Interviewer: The binder covers a loop-rich surface, dotted with arginines and lysines, on an acetyl esterase from Eubacteriales.

The target sequence is: MINKTFEFSPDYRGATITAYIVDNTPELKLAPRRAVIVCPGGGYRFLSDREAEPIVMQFLAKNMNVFLLRYTVGQQKTETSAGAVGYAPLIEAGLAIKFVRDHAEEYGTDPSKVFILGFSAGGHVAASAGTLWNIPEVRDAIGVSAGECPEGINRPDGTILCYPVITGGDKAHKGSVKNFSGHNDLTDEDIERFSLELHVDDTTAPAFIWHTASDTTVPVENSLMYATALSAHKIPFELHIFPAGKHGLSLCNEFTYSQNPAMVVPHAECWIDLAVKWAKEL

The starting minibinder is: SDDEKIEALEAEMLRVAREMLAAGVPEAEREATLEAMEARFKAEEGITDFTADWQWNPSGGQVFVDLDRN

Folding the sequences together gives this model.
């Protein structure tokens, strides 16, 4: 199995992508595979282990090439916020999608089937890669503005959004908005810039979305608002809302429960099988 | 002021959370303790117009606690 880590630009301090690829052999001849880029949650201030390699293993077992993106995160707020992440994670997601496509032949990836998946704040990264892929800041950083790479090289073919942070408004996870903006007192501009439901357009990538109705950390309205915006623009989507479960369920089972029984929710476990089916039929 | 009281609760919750994490207290017990601290504050001070959020990063030896006025 290929298990190799790459660093991105020095401007995004320690952001990495790790490739997980099952080898072709003379007996095991693998056709070009779909790729999934995994973005762990952590409020834009850390990267959750519970939403990292356990997720990689599931998609890898479904005959996909998997890439774990450890994107740039900010410092926890104390007395003062220091260092906004801003668009750095979005740019790193775009660079990750470009990396996957640039290495498609080497890794046996189908470059027309590149998905980005994210949990919580990592869901905001993934959704932003699907909605904000063509803004000037991203175009400049990817090299599209300079003609160094094709238009759309950084646009995912689909997004898989797991209890995602979406809005910066009344239903926001305020910690994520603060860590993204670098401000304790959020301005209307901070809110508008962060709120991905406001940035959906006709070029937005298709989405698979799941959430629980009882999530008190990231209200379910985040998923509902994003799906409503997708519908208004006729963007294909699939939405699953389960009735019960805390924020951060991950696989909803003993692999990721970290000794917390509240993280075991059998009714929601099927989300990953549904997401795989959706990705294979897209 | 209410803001000063909320900031004091945030600091105390963070101190207690760090102590529990360092002591290896199981997550379910840590959650129950912070929930009880929030509930007691709301009952005793009558201040309920804030959102409490916390996140555990045991691998980094960290916990994050944020209380924000609504």
């Amino acid at each position: 199995m290929i298990n190799k880590t790459f660093e991105f630009s020095p401007d995004y301090r320690g952001a990495t992508i790790t490739a997980y690829i099952v080898d072709n052999t003379p007996e095991l001849k693998l056709a070009p595979r779909r790729a999934v880029i995994v973005c762990p949650g952590g409020g834009y201030r850390f990267l959750s282990d519970r939403e990292a390699e356990p997720i990689v293993m599931q998609f890898l077992a479904k005959n996909m090439n998997v890439f774990l993106l450890r994107y740039t995160v900010g410092q926890q707020k104390t007395e003062t916020s220091a260092g906004a992440v801003g668009y750095a994670p979005l740019i790193e997601a775009g660079l990750a999608i470009k990396f996957v496509r640039d290495h498609a032949e080497e890794y046996g990836t189908d470059p027309s089937k590149v998905f980005i998946l994210g949990f919580s704040a990592g869901g905001h990264v993934a959704a932003s890669a699907g909605t904000l892929w063509n803004i000037p800041e991203v175009r400049d950083a990817i090299g599209v503005s300079a003609g160094e790479c094709p238009e759309g090289i950084n646009r995912p073919d689909g997004t898989i959004l797991c209890y995602p942070v979406i809005t910066g408004g009344d239903k926001a996870h305020k910690g994520s908005v603060k860590n993204f903006s670098g401000h304790n007192d959020l301005t209307d501009e901070d809110i508008e810039r962060f709120s991905l439901e406001l940035h959906v357009d006709d070029t937005t990538a298709p989405a698979f979305i799941w959430h629980t109705a009882s999530d008190t950390t990231v209200p379910v309205e985040n998923s509902l608002m994003y799906a409503t915006a997708l519908s208004a623009h006729k963007i294909p989507f699939e939405l699953h809302i389960f009735p019960a479960g805390k924020h951060g369920l991950s696989l909803c089972n003993e692999f990721t429960y970290s000794q917390n029984p509240a993280m075991v929710v059998p009714h929601a476990e099927c989300w990953i099988d549904l997401a795989v089916k959706w990705a294979k039929e897209l | 002021s209410d803001d000063e009281k909320i900031e004091a609760l945030e600091a105390e919750m963070l101190r207690v959370a760090r102590e529990m994490l360092a002591a290896g207290v199981p997550e379910a017990e840590r959650e129950a303790t912070l929930e009880a601290m929030e509930a007691r504050f709301k009952a005793e001070e009558g201040i309920t117009d804030f959102t409490a959020d916390w996140q555990w990063n045991p691998s980094g030896g960290q916990v994050f606690v944020d209380l924000d006025r609504n």

How do they meet?

Designer: Acidic binder residues pair with the target's R45, K178 and K246, while the binder's strands cover target F46. Every structure and outcome here is computed, and none is measured. Each design is compared with the best so far, called the reference.

Interviewer: What comes of F to Y at position 64 and D to E at position 68 in the binder?

Designer: F64 rests against target R45, F46 and Q76; D68 touches target K174 and pairs with K178. Predicted affinity is lower. The binder has no reliable placement, so the cause is unclear.

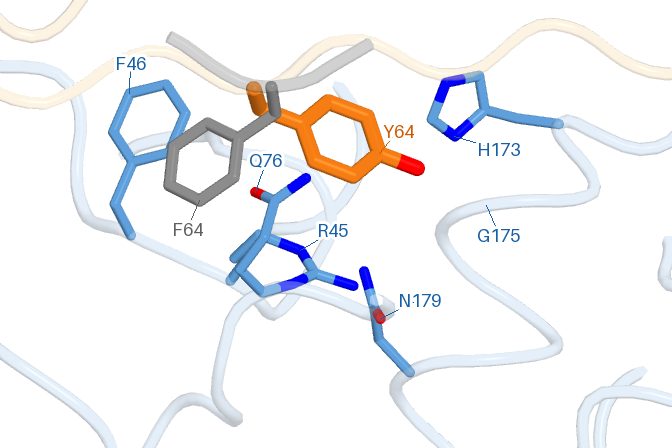
F to Y at position 64, old side chain gray and new orange, with target residues including R45, F46 and Q76 in blue. Only one of the repeated predictions is pictured each time, with dashes for its possible hydrogen bonds; a bond that most other predictions lack is treated as absent in the text.

Interviewer: And A to R at position 11, with D to F at position 68?

Designer: A11 has no steady target contact, and D68 meets target K174 and K178. Predicted affinity is much higher, making this the reference. F68 lies against target K174, G175 and K178, and binder E27 gains a salt bridge to target R50 and a hydrogen bond to N260. The ring plausibly suits the lysines' hydrocarbon stems, though R11 could contribute without a steady contact.

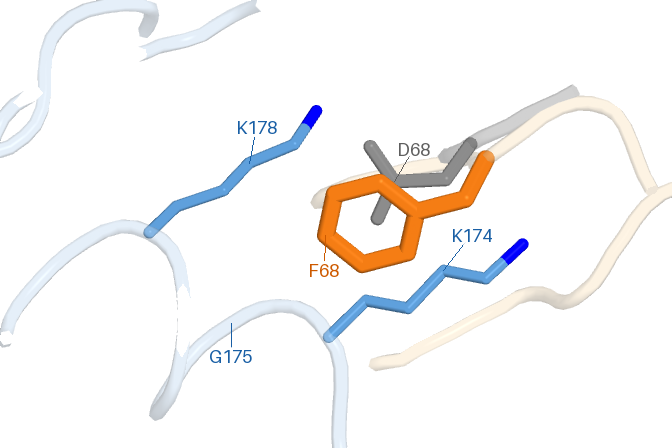
D to F at position 68, with target K174, G175 and K178.

Interviewer: What about Q to E at position 55 and F to Y at position 68?

Designer: Q55 leans on target F46, and F68 on the K174, G175 and K178 patch. This design has lower predicted affinity. E55 still touches F46, and Y68 hydrogen-bonds to the G175 backbone. Shielding a new charge or hydrogen-bonding group from water may cost more than it returns.

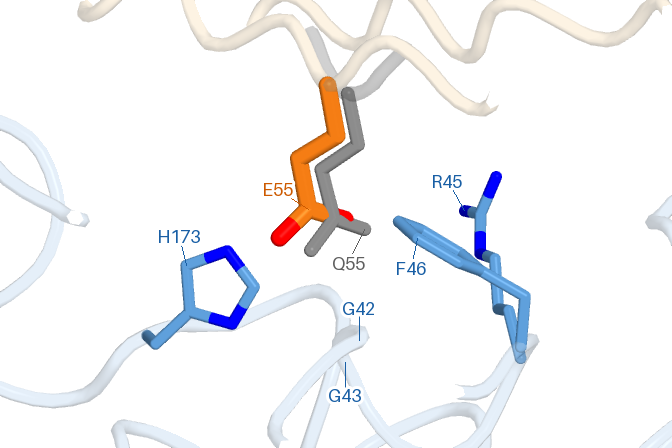
Q to E at position 55, with target R45 and F46.

Interviewer: A to I at position 28, plus D to S at position 53?

Designer: A28 grazes target N260, while D53 hydrogen-bonds to target H173. Predicted affinity is far lower, with no dependable arrangement. Serine may be too short to keep that bond, or isoleucine too bulky.

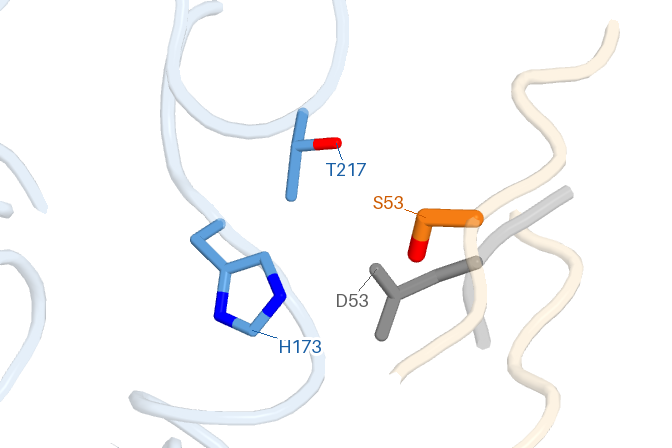
D to S at position 53, with target H173 and T217.

Interviewer: How do E to N at position 27 and W to I at position 56 fare?

Designer: E27 engages target R50 and N260; W56 brushes target F46. The pair gives much lower predicted affinity. The binder shifts, N27 bonds to the backbone of target S258, and binder E31 and N57 lose target K246 and F46, respectively. Removing E27's charge may release an anchor.

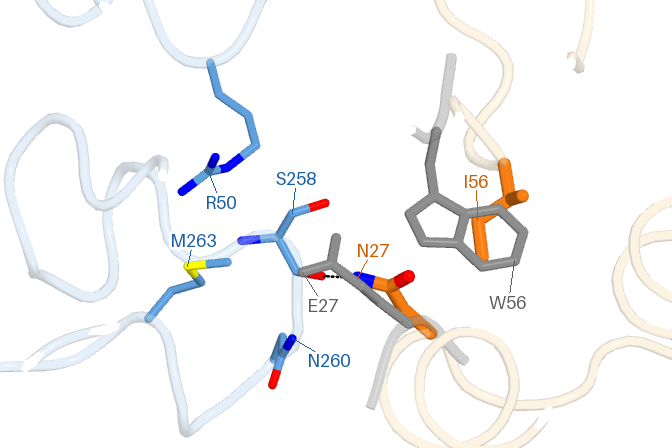
E to N at position 27 and W to I at position 56, with target R50, S258 and N260.

Interviewer: R to F at position 18, with E to R at position 27?

Designer: R18 makes no lasting target contact, while E27 pairs with target R50. Predicted affinity ends up far lower, and the placement is uncertain. R27 may repel R50.

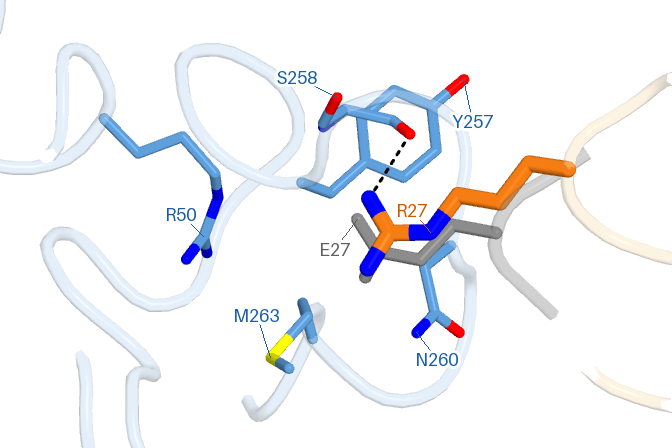
E to R at position 27, with target R50 and N260.

Interviewer: What of A to E at position 32 and W to F at position 56?

Designer: A32 lacks a steady target partner, and W56 skims target F46. Predicted affinity is higher, so both mutations carry forward. E32 and F56 engage the target as little as their predecessors. Binder D66 gains a salt bridge to target K178, while binder E31 loses its bridge to K246. These contacts don't clearly explain the gain.

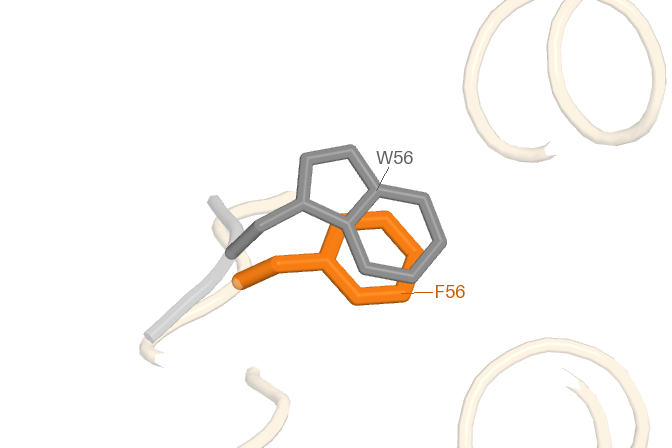
W to F at binder position 56.

Interviewer: D to H at position 53, together with S to K at position 59?

Designer: D53 contacts target R45 and H173, and S59 hydrogen-bonds to target D49. Here predicted affinity is much lower, without a trustworthy pose. Larger side chains may disrupt these close polar contacts.

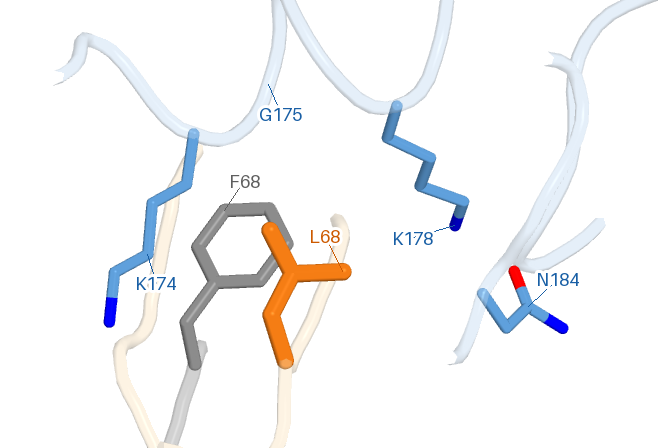
Interviewer: Before that design in the sequence, and from the same reference, comes E to S at position 35 with F to L at position 68. How does it fare?

Designer: E35 pairs with target K246, and F68 covers the target's lysine patch. Predicted affinity is far lower, and the binder's position is unresolved. Losing the acid, the ring or both may be responsible.

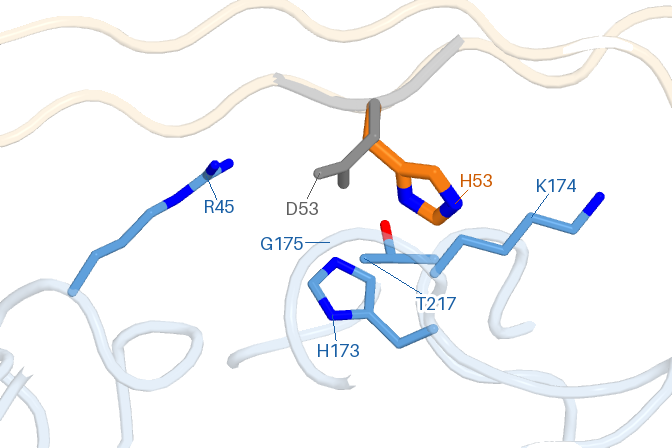
D to H at position 53, overlaid on the earlier design's pose, with target R45 and H173.

Interviewer: How about Q to Y at position 55 and F to Y at position 68?

Designer: Q55 hydrogen-bonds to target R45 and touches F46; F68 sits on the lysine patch. Much lower predicted affinity results, with no settled pose. Tyrosine may crowd position 55, or its hydroxyl may suit the patch poorly.

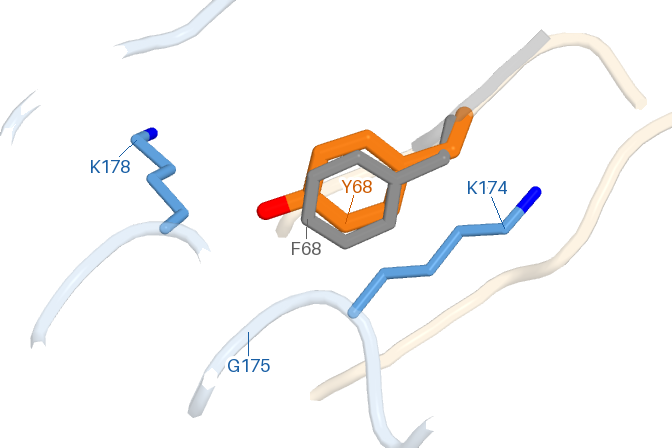
F to Y at position 68, overlaid on the earlier design's pose, with target K174, G175 and K178.

Interviewer: F to L at position 68, with R to Q at position 69?

Designer: F68 covers the same patch, and R69 just reaches target K174. Predicted affinity is far lower, and the contacts are unreliable. Leucine perhaps cannot replace a flat ring.

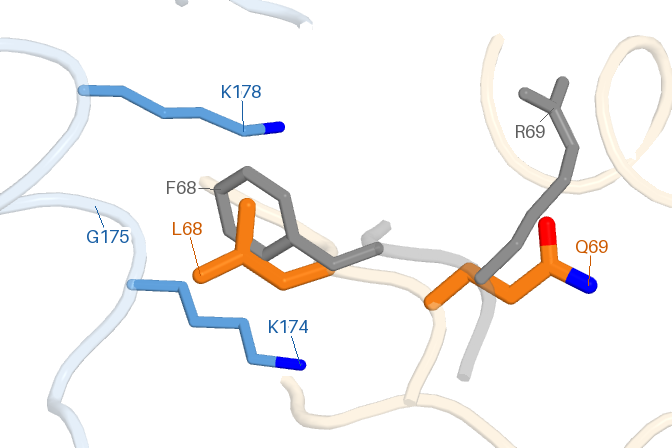
F to L at position 68 and R to Q at position 69, with target K174, G175 and K178.

Interviewer: And E to I at position 29, with Q to M at position 55?

Designer: E29 has no regular target contact, while Q55 meets target R45 and F46. With higher predicted affinity, this becomes the reference. M55 gives up the hydrogen bond and nestles against target G42, G43 and F46. A flexible nonpolar chain probably fits there, although I29, still without a steady contact, may contribute.

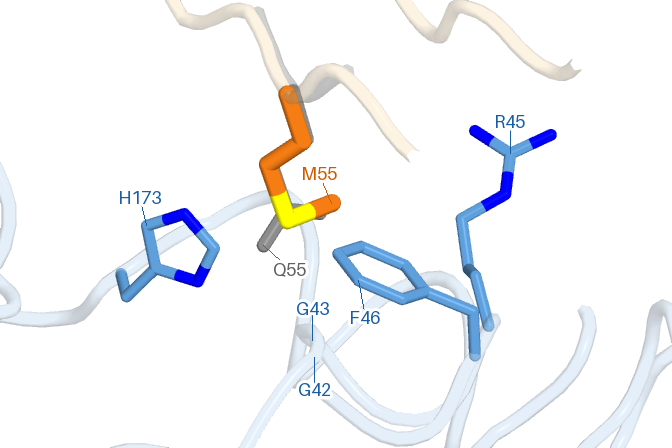
Q to M at position 55, with target G42, G43 and F46.

Interviewer: What happens with E to Y at position 35 and N to I at position 70?

Designer: E35 forms a salt bridge with target K246; N70 grazes target K174. Predicted affinity is much lower. Y35 only brushes target T216, I70 has no steady partner, and binder E27 loses target R50. The lost charge pairs are a likely cause.

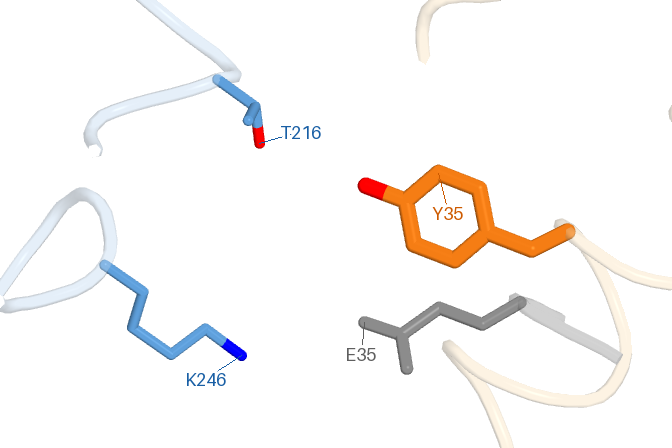
E to Y at position 35, with target T216 and K246.

Interviewer: E to P at position 27, plus F to E at position 68?

Designer: E27 holds target R50 and N260, and F68 the lysine patch. This leaves predicted affinity far lower. P27 scarcely reaches target S258 and N260, while E68 pairs with target K178. That bridge apparently cannot offset the losses, and proline may strain the helix.

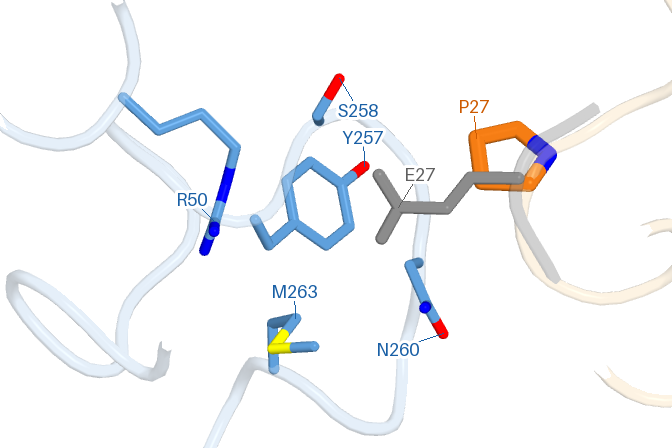
E to P at position 27, with target R50, S258 and N260.

Interviewer: What about E to N at position 27 and E to D at position 35?

Designer: These glutamates pair with target R50 and K246, respectively. Predicted affinity is much lower. Both bridges vanish, though binder D66 gains one to target K77. Asparagine lacks the charge, and aspartate probably lacks the reach.

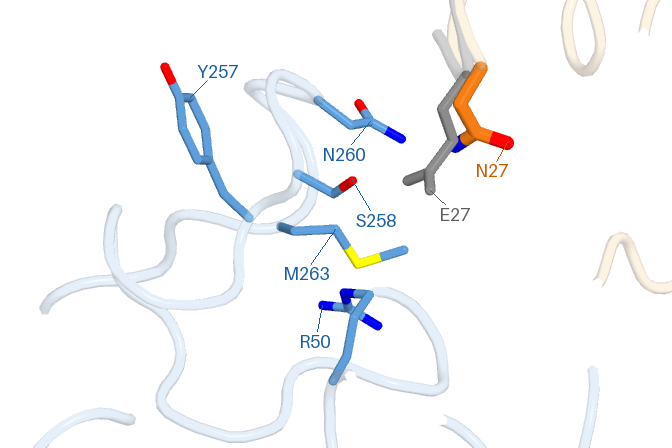
E to N at position 27, with target R50 and N260.

Interviewer: E to W at position 35, with R to Q at position 69?

Designer: E35 pairs with target K246, and R69 lightly touches target K174. The design has far lower predicted affinity and no convincing placement, consistent with a need for glutamate at 35, though neither mutation is isolated.

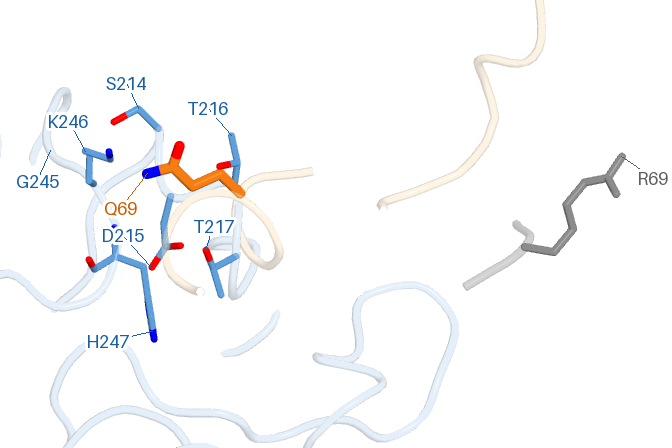
R to Q at position 69, overlaid on the earlier design's pose, with target T216 and K246 also drawn.

Interviewer: And D to L at position 53, with F to D at position 64?

Designer: D53 bonds to target H173; F64 lies on target R45 and F46. Predicted affinity is much lower, and no clear pose emerges. Leucine's side chain cannot hydrogen-bond, and aspartate probably cannot replace the ring's packing.

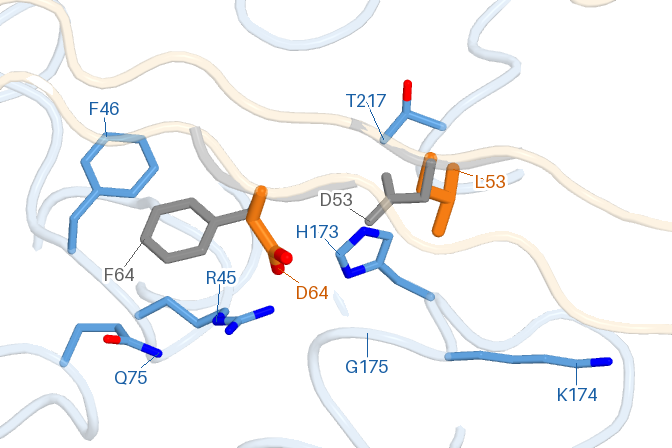
D to L at position 53 and F to D at position 64, with target R45, F46 and H173.

Interviewer: Which design is best overall?

Designer: The one carrying R11, I29, E32, M55, F56 and F68. Its modelled interface is confident, and its predicted affinity is much higher than the start's.

Its sequence is: SDDEKIEALEREMLRVAREMLAAGVPEAIREETLEAMEARFKAEEGITDFTADWMFNPSGGQVFVDLFRN

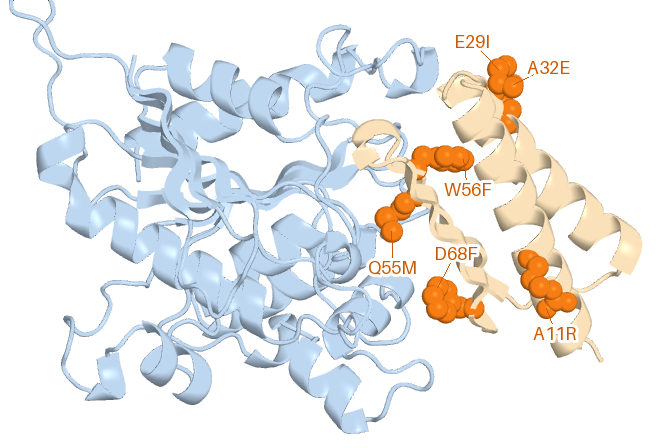
The final complex, target pale blue and binder pale orange, with mutated side chains as orange spheres.

Interviewer: What does this target want from a binder?

Designer: The predictions favor glutamates at binder positions 27 and 35, reaching target R50 and K246, and aspartate at 53 for target H173. They favor nonpolar packing from the strands: methionine at 55 against target G42, G43 and F46, phenylalanine at 64 on R45 and F46, and phenylalanine at 68 across K174, G175 and K178. Binder N57, S59 and D66 also make contacts, but their importance is untested.

The predictions disfavor designs that remove or shorten those acids, or replace either phenylalanine, even with tyrosine. Because the mutations come in pairs, each single-position preference remains an inference.